Designing a minibinder against a DUF4279 domain

The starting design is a three-helix minibinder of 65 residues, set against a DUF4279 domain-containing protein from Sphaerotilaceae.

Target: MAKSAVSIRVCGGDLEPDEITAALGSAPSMSYRKGDLISPGRSAAVWKYGMWILKASESEPADFEKQVDQLLSTLTLDFSVWRSLGQRYQVDLFCGFFMDHRNQGFTLAVPTLSALVVRGIEPGFEIYAPTPEEEAEYWAKQEGTAHKEPE

Starting binder: MTKEELREALIEAARRGLIDYSIAIDLVEDYADDPDVNLTDEEKREILAEVSRQIGEYYARVFRR

Backbone model:
Amino acid sequence: MAKSAVSIRVCGGDLEPDEITAALGSAPSMSYRKGDLISPGRSAAVWKYGMWILKASESEPADFEKQVDQLLSTLTLDFSVWRSLGQRYQVDLFCGFFMDHRNQGFTLAVPTLSALVVRGIEPGFEIYAPTPEEEAEYWAKQEGTAHKEPE
Amino acid sequence: MTKEELREALIEAARRGLIDYSIAIDLVEDYADDPDVNLTDEEKREILAEVSRQIGEYYARVFRR
Repeated sequence: MAKSAVSIRVCGGDLEPDEITAALGSAPSMSYRKGDLISPGRSAAVWKYGMWILKASESEPADFEKQVDQLLSTLTLDFSVWRSLGQRYQVDLFCGFFMDHRNQGFTLAVPTLSALVVRGIEPGFEIYAPTPEEEAEYWAKQEGTAHKEPE
Repeated sequence: MTKEELREALIEAARRGLIDYSIAIDLVEDYADDPDVNLTDEEKREILAEVSRQIGEYYARVFRR
């Protein structure tokens, strides 16, 4: 079965994570400010913009609707707050889709899309193709005999 | 800062689940304007390919727990 990971992200050059936490009503899973070291003690590279990220519980099988509902249920229902954030920051949804065989897809229900639109949250998708090993394992489990070998 | 330091930072961040691929692209492009980093197009592609692999490995670990 394909798997999914979903996060709400707020990003901006002068983003202060505690301000976002106060506005949205929940602490983030992770955050950083512009200029923070990416790998303290290992590199001088710094983040070029600030980020506030709240992650949903991962899902197997993939279930974007459940994950979006989980995230939004913990956050403010004051849509003027969401509008204000969208005027100052980029507000989006990281949607990771992790395939375990070729020819997989997903659907986003209208209520989920409406919830994102009313809050100004832009969904972005990162789709990870199966490895040859993952695909072989999938077909072995489904058919018991069918074996597709990539050449 | 050197391109090797940037590469190491991005790979480590991917390993820890701190970035996704879109964030990695933005950072590589933002650092492309830094004269001390001086990435060729091939080097950008190589860094992003490794970052993508590390992101995939991070999520493989997450889903296995």

Helix 1 lies along the target's Ile38–Ala45 loop. The binder's next loop and helix 2 meet target Arg9, Trp47, Lys48 and Glu126, while helix 3 covers Phe98 and Tyr128. Every structure and outcome here comes from computer prediction, not from a laboratory assay. Each mutant is compared with the parent, the best design so far. All changes are in the binder.

1. Q: Gly17, in the loop after helix 1, hydrogen-bonds through its backbone to target Lys55. What does G17Q do? A: It gives a predicted loss. Gln17 keeps that bond and adds nothing, while binder Glu12 stops packing on target Arg42. The loop may need glycine's flexibility.

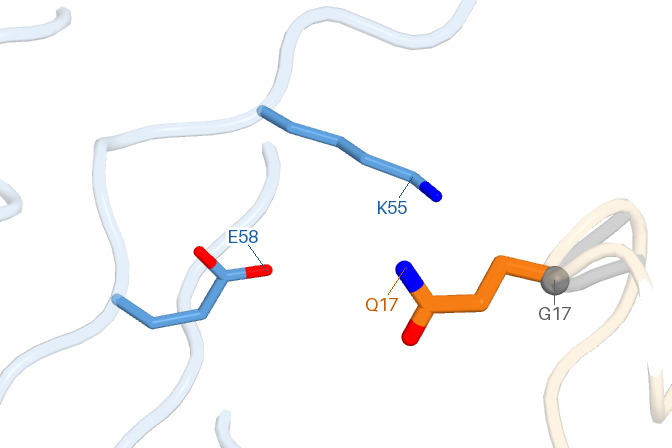
G17Q near target Lys55 and Glu58, with the old side chain gray, the new one orange and target residues blue. Here and below, any dashes link polar atoms that lie close in one sampled model; the description keeps to bonds found in a majority of the models.

2. Q: Loop residue Leu18 rests on target Met30. How does L18R fare? A: A predicted gain makes this the parent. Arg18 still rests on Met30 and also hydrogen-bonds to the target's Ile38 backbone, while binder Ala9 and Glu12 pick up target Ser39. The long, polar-tipped side chain probably secures this target loop.

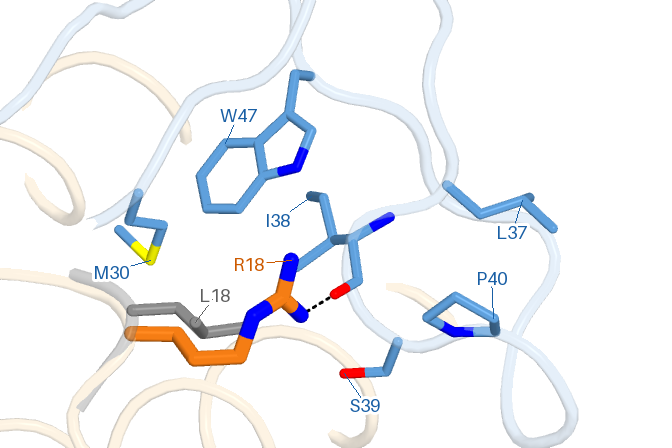
L18R with target Met30, Ile38 and Ser39.

3. Q: Met1 lies on target Ala44 and Ala45, and Asp20 pairs with target Arg9 and touches Phe94. Asp34 has no lasting partner, and Gly56 in helix 3 grazes target Tyr128. What follows from M1I, D20S, D34E and G56K? A: The result is a predicted gain, and all four carry forward. Ile1 keeps the same partners. Ser20 hydrogen-bonds to target Arg9 and Glu126, and Glu34 forms a salt bridge with target Lys48. Lys56 lies on target Tyr128, bonds to the Ala129 backbone and pairs with Glu134. The added polar links plausibly help, though no single change can be credited.

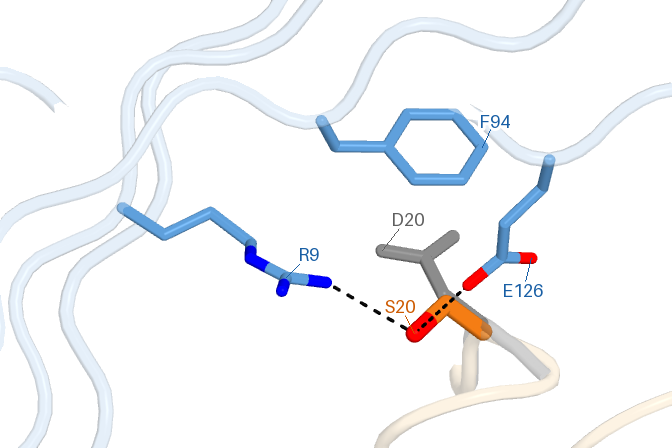
D20S with target Arg9, Phe94 and Glu126.

4. Q: Tyr31 in helix 2 bonds to the target's Val46 backbone and touches Lys48, Glu34's partner. In helix 3, Ser52 grazes target Tyr128 and Phe63 covers Lys3, Glu58 and Phe98. What about Y31W, E34N, S52D and F63L? A: They bring a large predicted loss. Trp31 drops the hydrogen bond, Asn34 drops the salt bridge, and Leu63 trades Phe98 for target Ser59 and Glu60. Any of these could contribute.

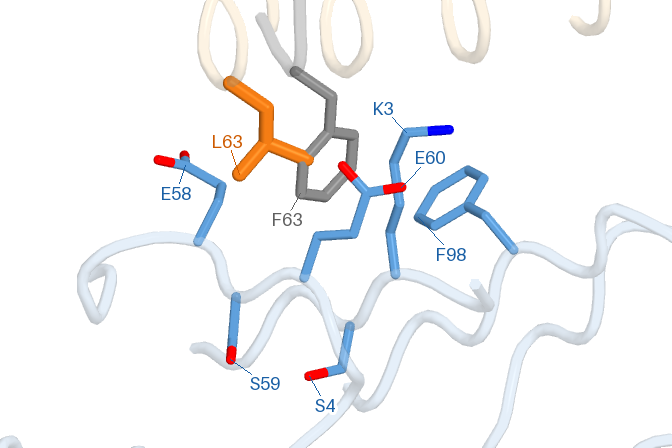
F63L with target Lys3, Glu58 and Phe98.

5. Q: In helix 1, Leu10 brushes target Ile38 and Arg16 sits near target Arg42. Ile55 in helix 3 touches target Tyr128, and terminal Arg65 has no partner. Do L10V, R16Q, I55K and R65Q help? A: No, a loss is predicted, although Gln16 removes a like-charge pairing. Lys55 still touches Tyr128. Val10 and Lys55 might weaken the binder's own core, but the contacts give no clear cause.

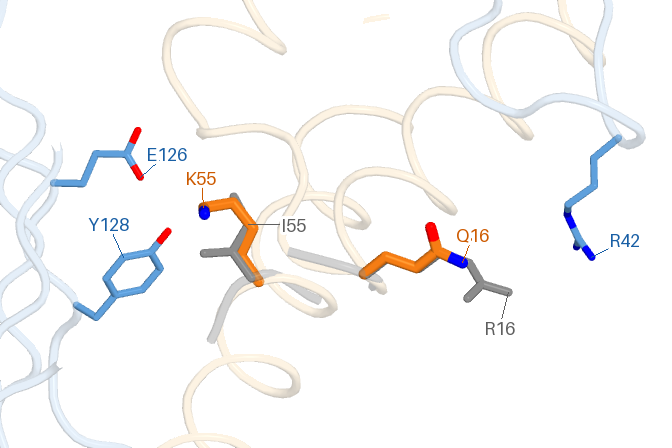
I55K and R16Q with target Arg42, Glu126 and Tyr128.

6. Q: Ile23 in helix 2 contacts target Met51. What is the effect of I23Q? A: The prediction is essentially unchanged, and the parent stays. Gln23 keeps Met51 and hydrogen-bonds to target Tyr32. That bond may just repay the cost of taking an amide out of water.

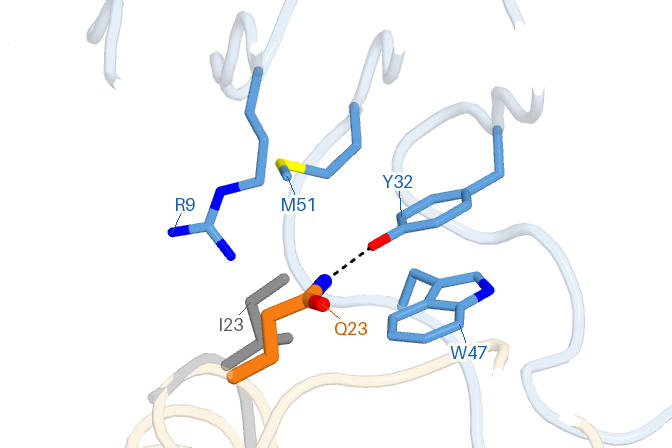
I23Q with target Tyr32 and Met51.

7. Q: Ile1 touches target Ala44 and Ala45, Arg18 holds Met30 and Ile38, and Lys56 holds Tyr128, Ala129 and Glu134. Arg61 has no partner. How do I1M, R18L, K56G and R61K compare? A: The predicted loss is large. Leu18 keeps only Met30, Gly56 keeps nothing, and helix 1 lets go of target Ser39. Undoing Arg18 probably costs something, given mutant 2, and losing Lys56 may add to it.

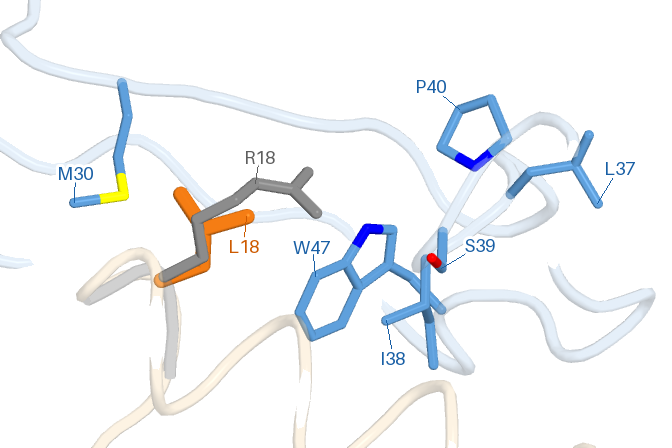
R18L with target Met30, Ile38 and Ser39.

8. Q: Ala9 in helix 1 touches target Ile38 and bonds through its backbone to Ser39. Tyr31 holds target Val46 and Lys48, Lys56 holds Tyr128, Ala129 and Glu134, and Ala49 has no partner. What comes of A9E, Y31A, A49V and K56N? A: A large predicted loss follows. Glu9 bonds to target Ser39, Arg42 and Ser43 but leaves Ile38. Ala31 loses both partners, and Asn56 lacks the salt bridge. The new bonds apparently cannot offset these losses.

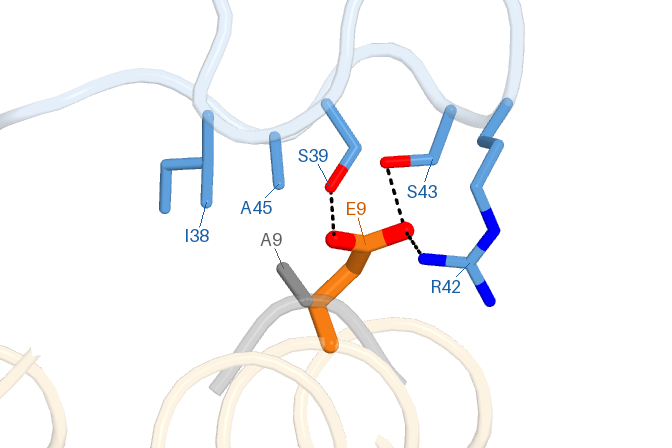
A9E with target Ile38, Ser39, Arg42 and Ser43.

9. Q: Ala9 meets target Ile38 and Ser39, Tyr21's backbone meets Glu126, Ile23 meets Met51, and Lys56 spans Tyr128, Ala129 and Glu134. Where do A9V, Y21N, I23S and K56A lead? A: To a predicted loss. Asn21 adds hydrogen bonds to target Glu126 and Tyr128, and Ser23 swaps Met51 for a backbone bond to target Tyr49. Val9 loses Ser39 and Ala56 keeps only Tyr128, either of which may outweigh those additions.

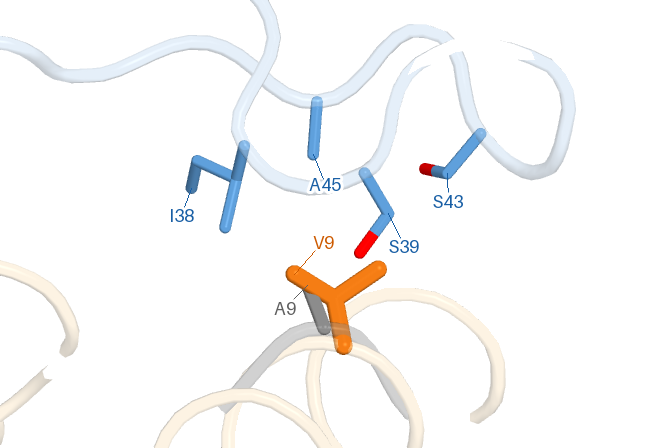
A9V with target Ile38, Ser39 and Ala45.

10. Q: In helix 1, Glu5's backbone bonds to target Ser43 and Glu8 touches Arg42. Leu27 in helix 2 lies on target Trp47 and Lys48, and Phe63 on Lys3, Glu58 and Phe98. What happens with E5K, E8Y, L27F and F63L? A: This mutant shows a large predicted loss. Phe27 adds target Ile38 and Tyr49, but Leu63 leaves Phe98, and binder Glu12 loses its salt bridge. Removing two acids and adding a lysine probably suits Arg42 poorly.

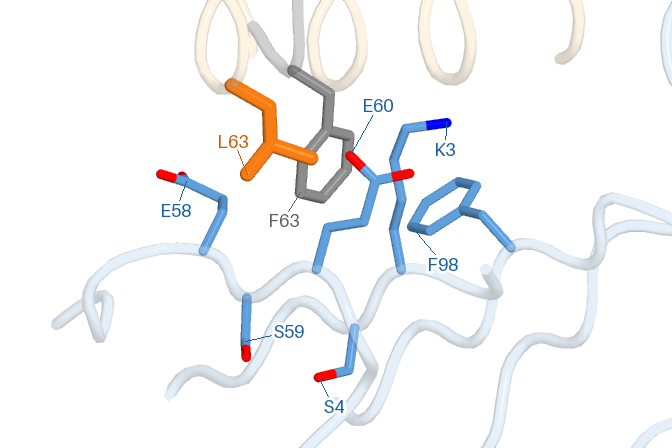
F63L with target Ser59, Glu60 and Phe98.

11. Q: Glu8 touches target Arg42, and Leu27 touches Trp47 and Lys48. In helix 3, Tyr59 covers target Ala5 and Phe98, and Phe63 covers Lys3, Glu58 and Phe98. How do E8A, L27F, Y59F and F63Y perform? A: Together they give a large predicted loss. Ala8 only grazes Arg42, while Phe27 and Phe59 widen their contacts. Tyr63 bonds to the target's Ser4 and Ser59 backbones but leaves Phe98. As in mutant 10, changes at 8, 27 and 63 coincide, so the cause is unresolved.

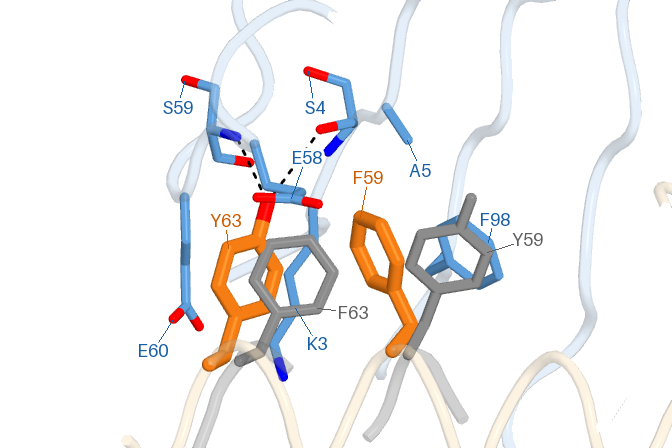
F63Y and Y59F with target Ser4, Ala5, Ser59 and Phe98.

12. Q: Glu12 in helix 1 touches target Ser39 and forms a salt bridge with Arg42. What does E12K do? A: A loss is predicted. Lys12 touches both residues, but attraction to Arg42 becomes repulsion, the likely cause.

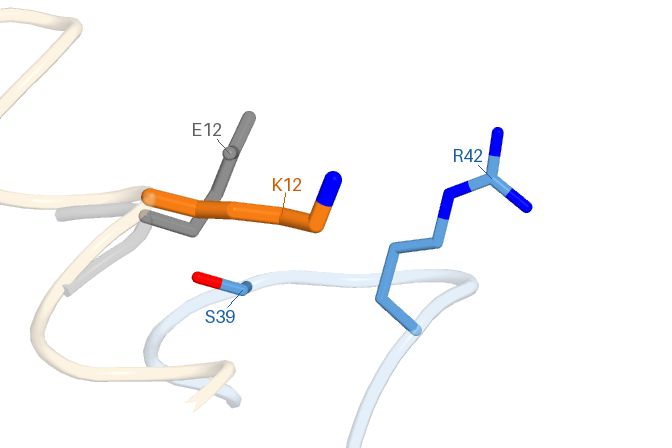
E12K with target Ser39 and Arg42.

13. Q: Tyr59 covers target Ala5 and Phe98. What is the effect of Y59D? A: It yields a predicted loss. Asp59 pairs with target Lys3 and still touches Phe98, but leaves Ala5. A charged group probably fits this nonpolar patch badly.

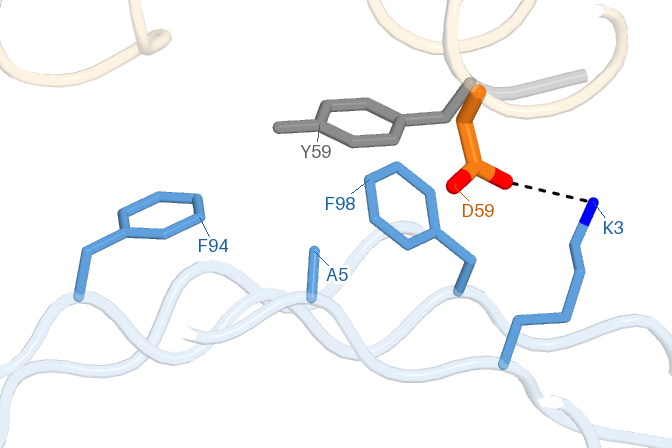
Y59D with target Lys3, Ala5 and Phe98.

14. Q: At the same site over target Ala5 and Phe98, how does Y59I fare? A: It is a predicted tie, so Tyr59 stays. Ile59 contacts target Lys3 and Phe98. It too leaves Ala5, suggesting that hydrophobic character matters more than that contact or the ring.

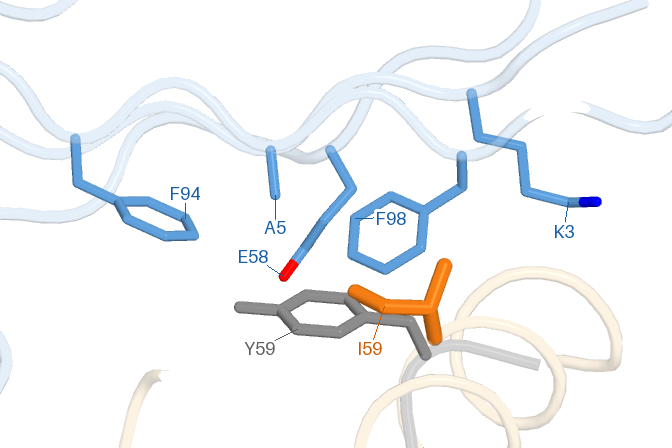
Y59I with target Lys3, Ala5 and Phe98.

15. Q: Ile1 touches target Ala44 and Ala45, Leu6 in helix 1 grazes Ser43 and Ala45, Ile23 meets Met51, and Tyr31 holds Val46 and Lys48. What about I1Y, L6V, I23F and Y31W? A: They produce a large predicted loss. Phe23 adds target Tyr32, Trp47 and Tyr49, but Trp31 loses the Val46 bond and helix 1 releases target Ser39. The added bulk may shift the binder.

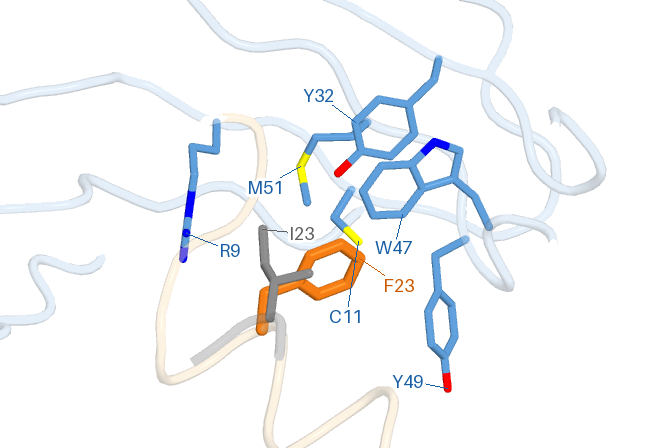
I23F with target Tyr32, Trp47, Tyr49 and Met51.

16. Q: Arg18 rests on target Met30 and bonds to the Ile38 backbone. What follows from R18F? A: A predicted loss. Like leucine, Phe18 keeps Met30 but cannot donate that hydrogen bond, which suggests arginine's polar tip is what counts.

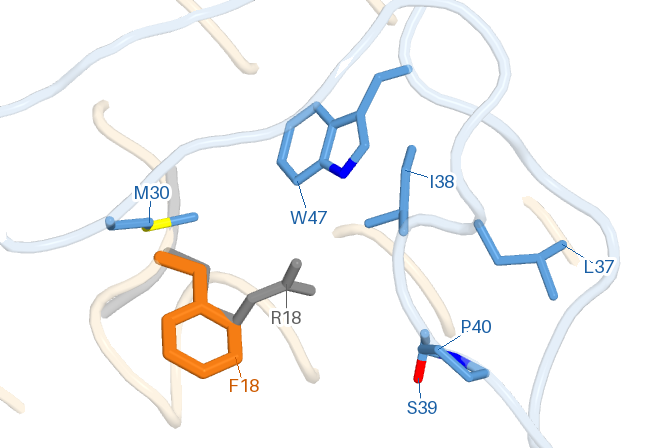
R18F with target Met30 and Ile38.

17. Q: Ala9 touches target Ile38 and bonds through its backbone to Ser39. What does A9I do? A: This one change causes a large predicted loss. Ile9 keeps Ile38 but loses Ser39, and binder Glu12 stops packing on target Ser39 and Arg42. The branched side chain probably pushes the loop away, as valine may in mutant 9.

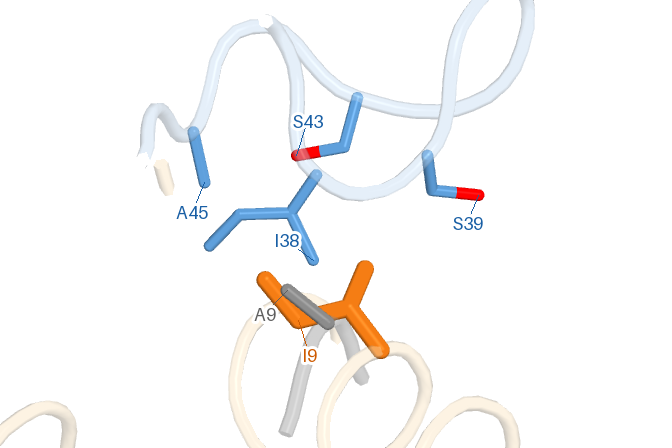
A9I with target Ile38, Ser39 and Ser43.

The best design is mutant 3, carrying M1I, L18R, D20S, D34E and G56K. It shows a large predicted gain over the start, with a confidently modelled interface.

Final binder: ITKEELREALIEAARRGRISYSIAIDLVEDYADEPDVNLTDEEKREILAEVSRQIKEYYARVFRR

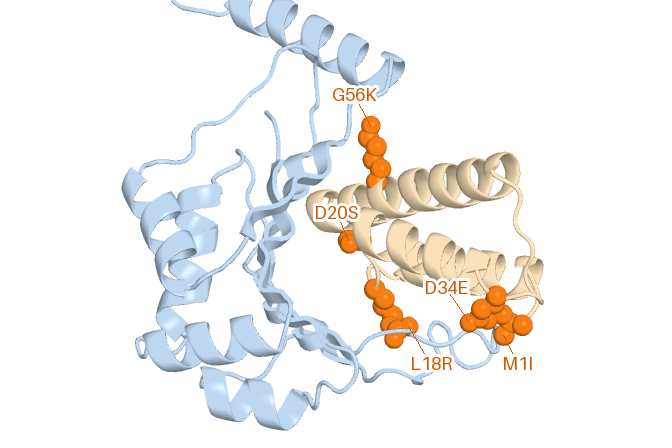
The final complex, with the target pale blue, the binder pale orange and the side chains that differ from the start as orange spheres.

The predictions favor a close fit to the target's Ile38–Arg42 stretch: a small alanine at binder position 9, an acid at 12 facing Arg42, glycine at 17, and arginine at 18 to reach the Ile38 backbone. Position 59 prefers tyrosine or a hydrophobic side chain over target Phe98, while 23 accepts isoleucine or glutamine.

Evidence from grouped changes is weaker. It favors Ser20 between target Arg9 and Glu126, Tyr31 at the Val46 backbone, Glu34 opposite Lys48, Lys56 reaching Glu134, and Phe63 on Phe98. The predictions argue against bulk at 9, positive charge at 12, a purely nonpolar side chain at 18 and an acid at 59, and they do not reward extra contacts for their own sake.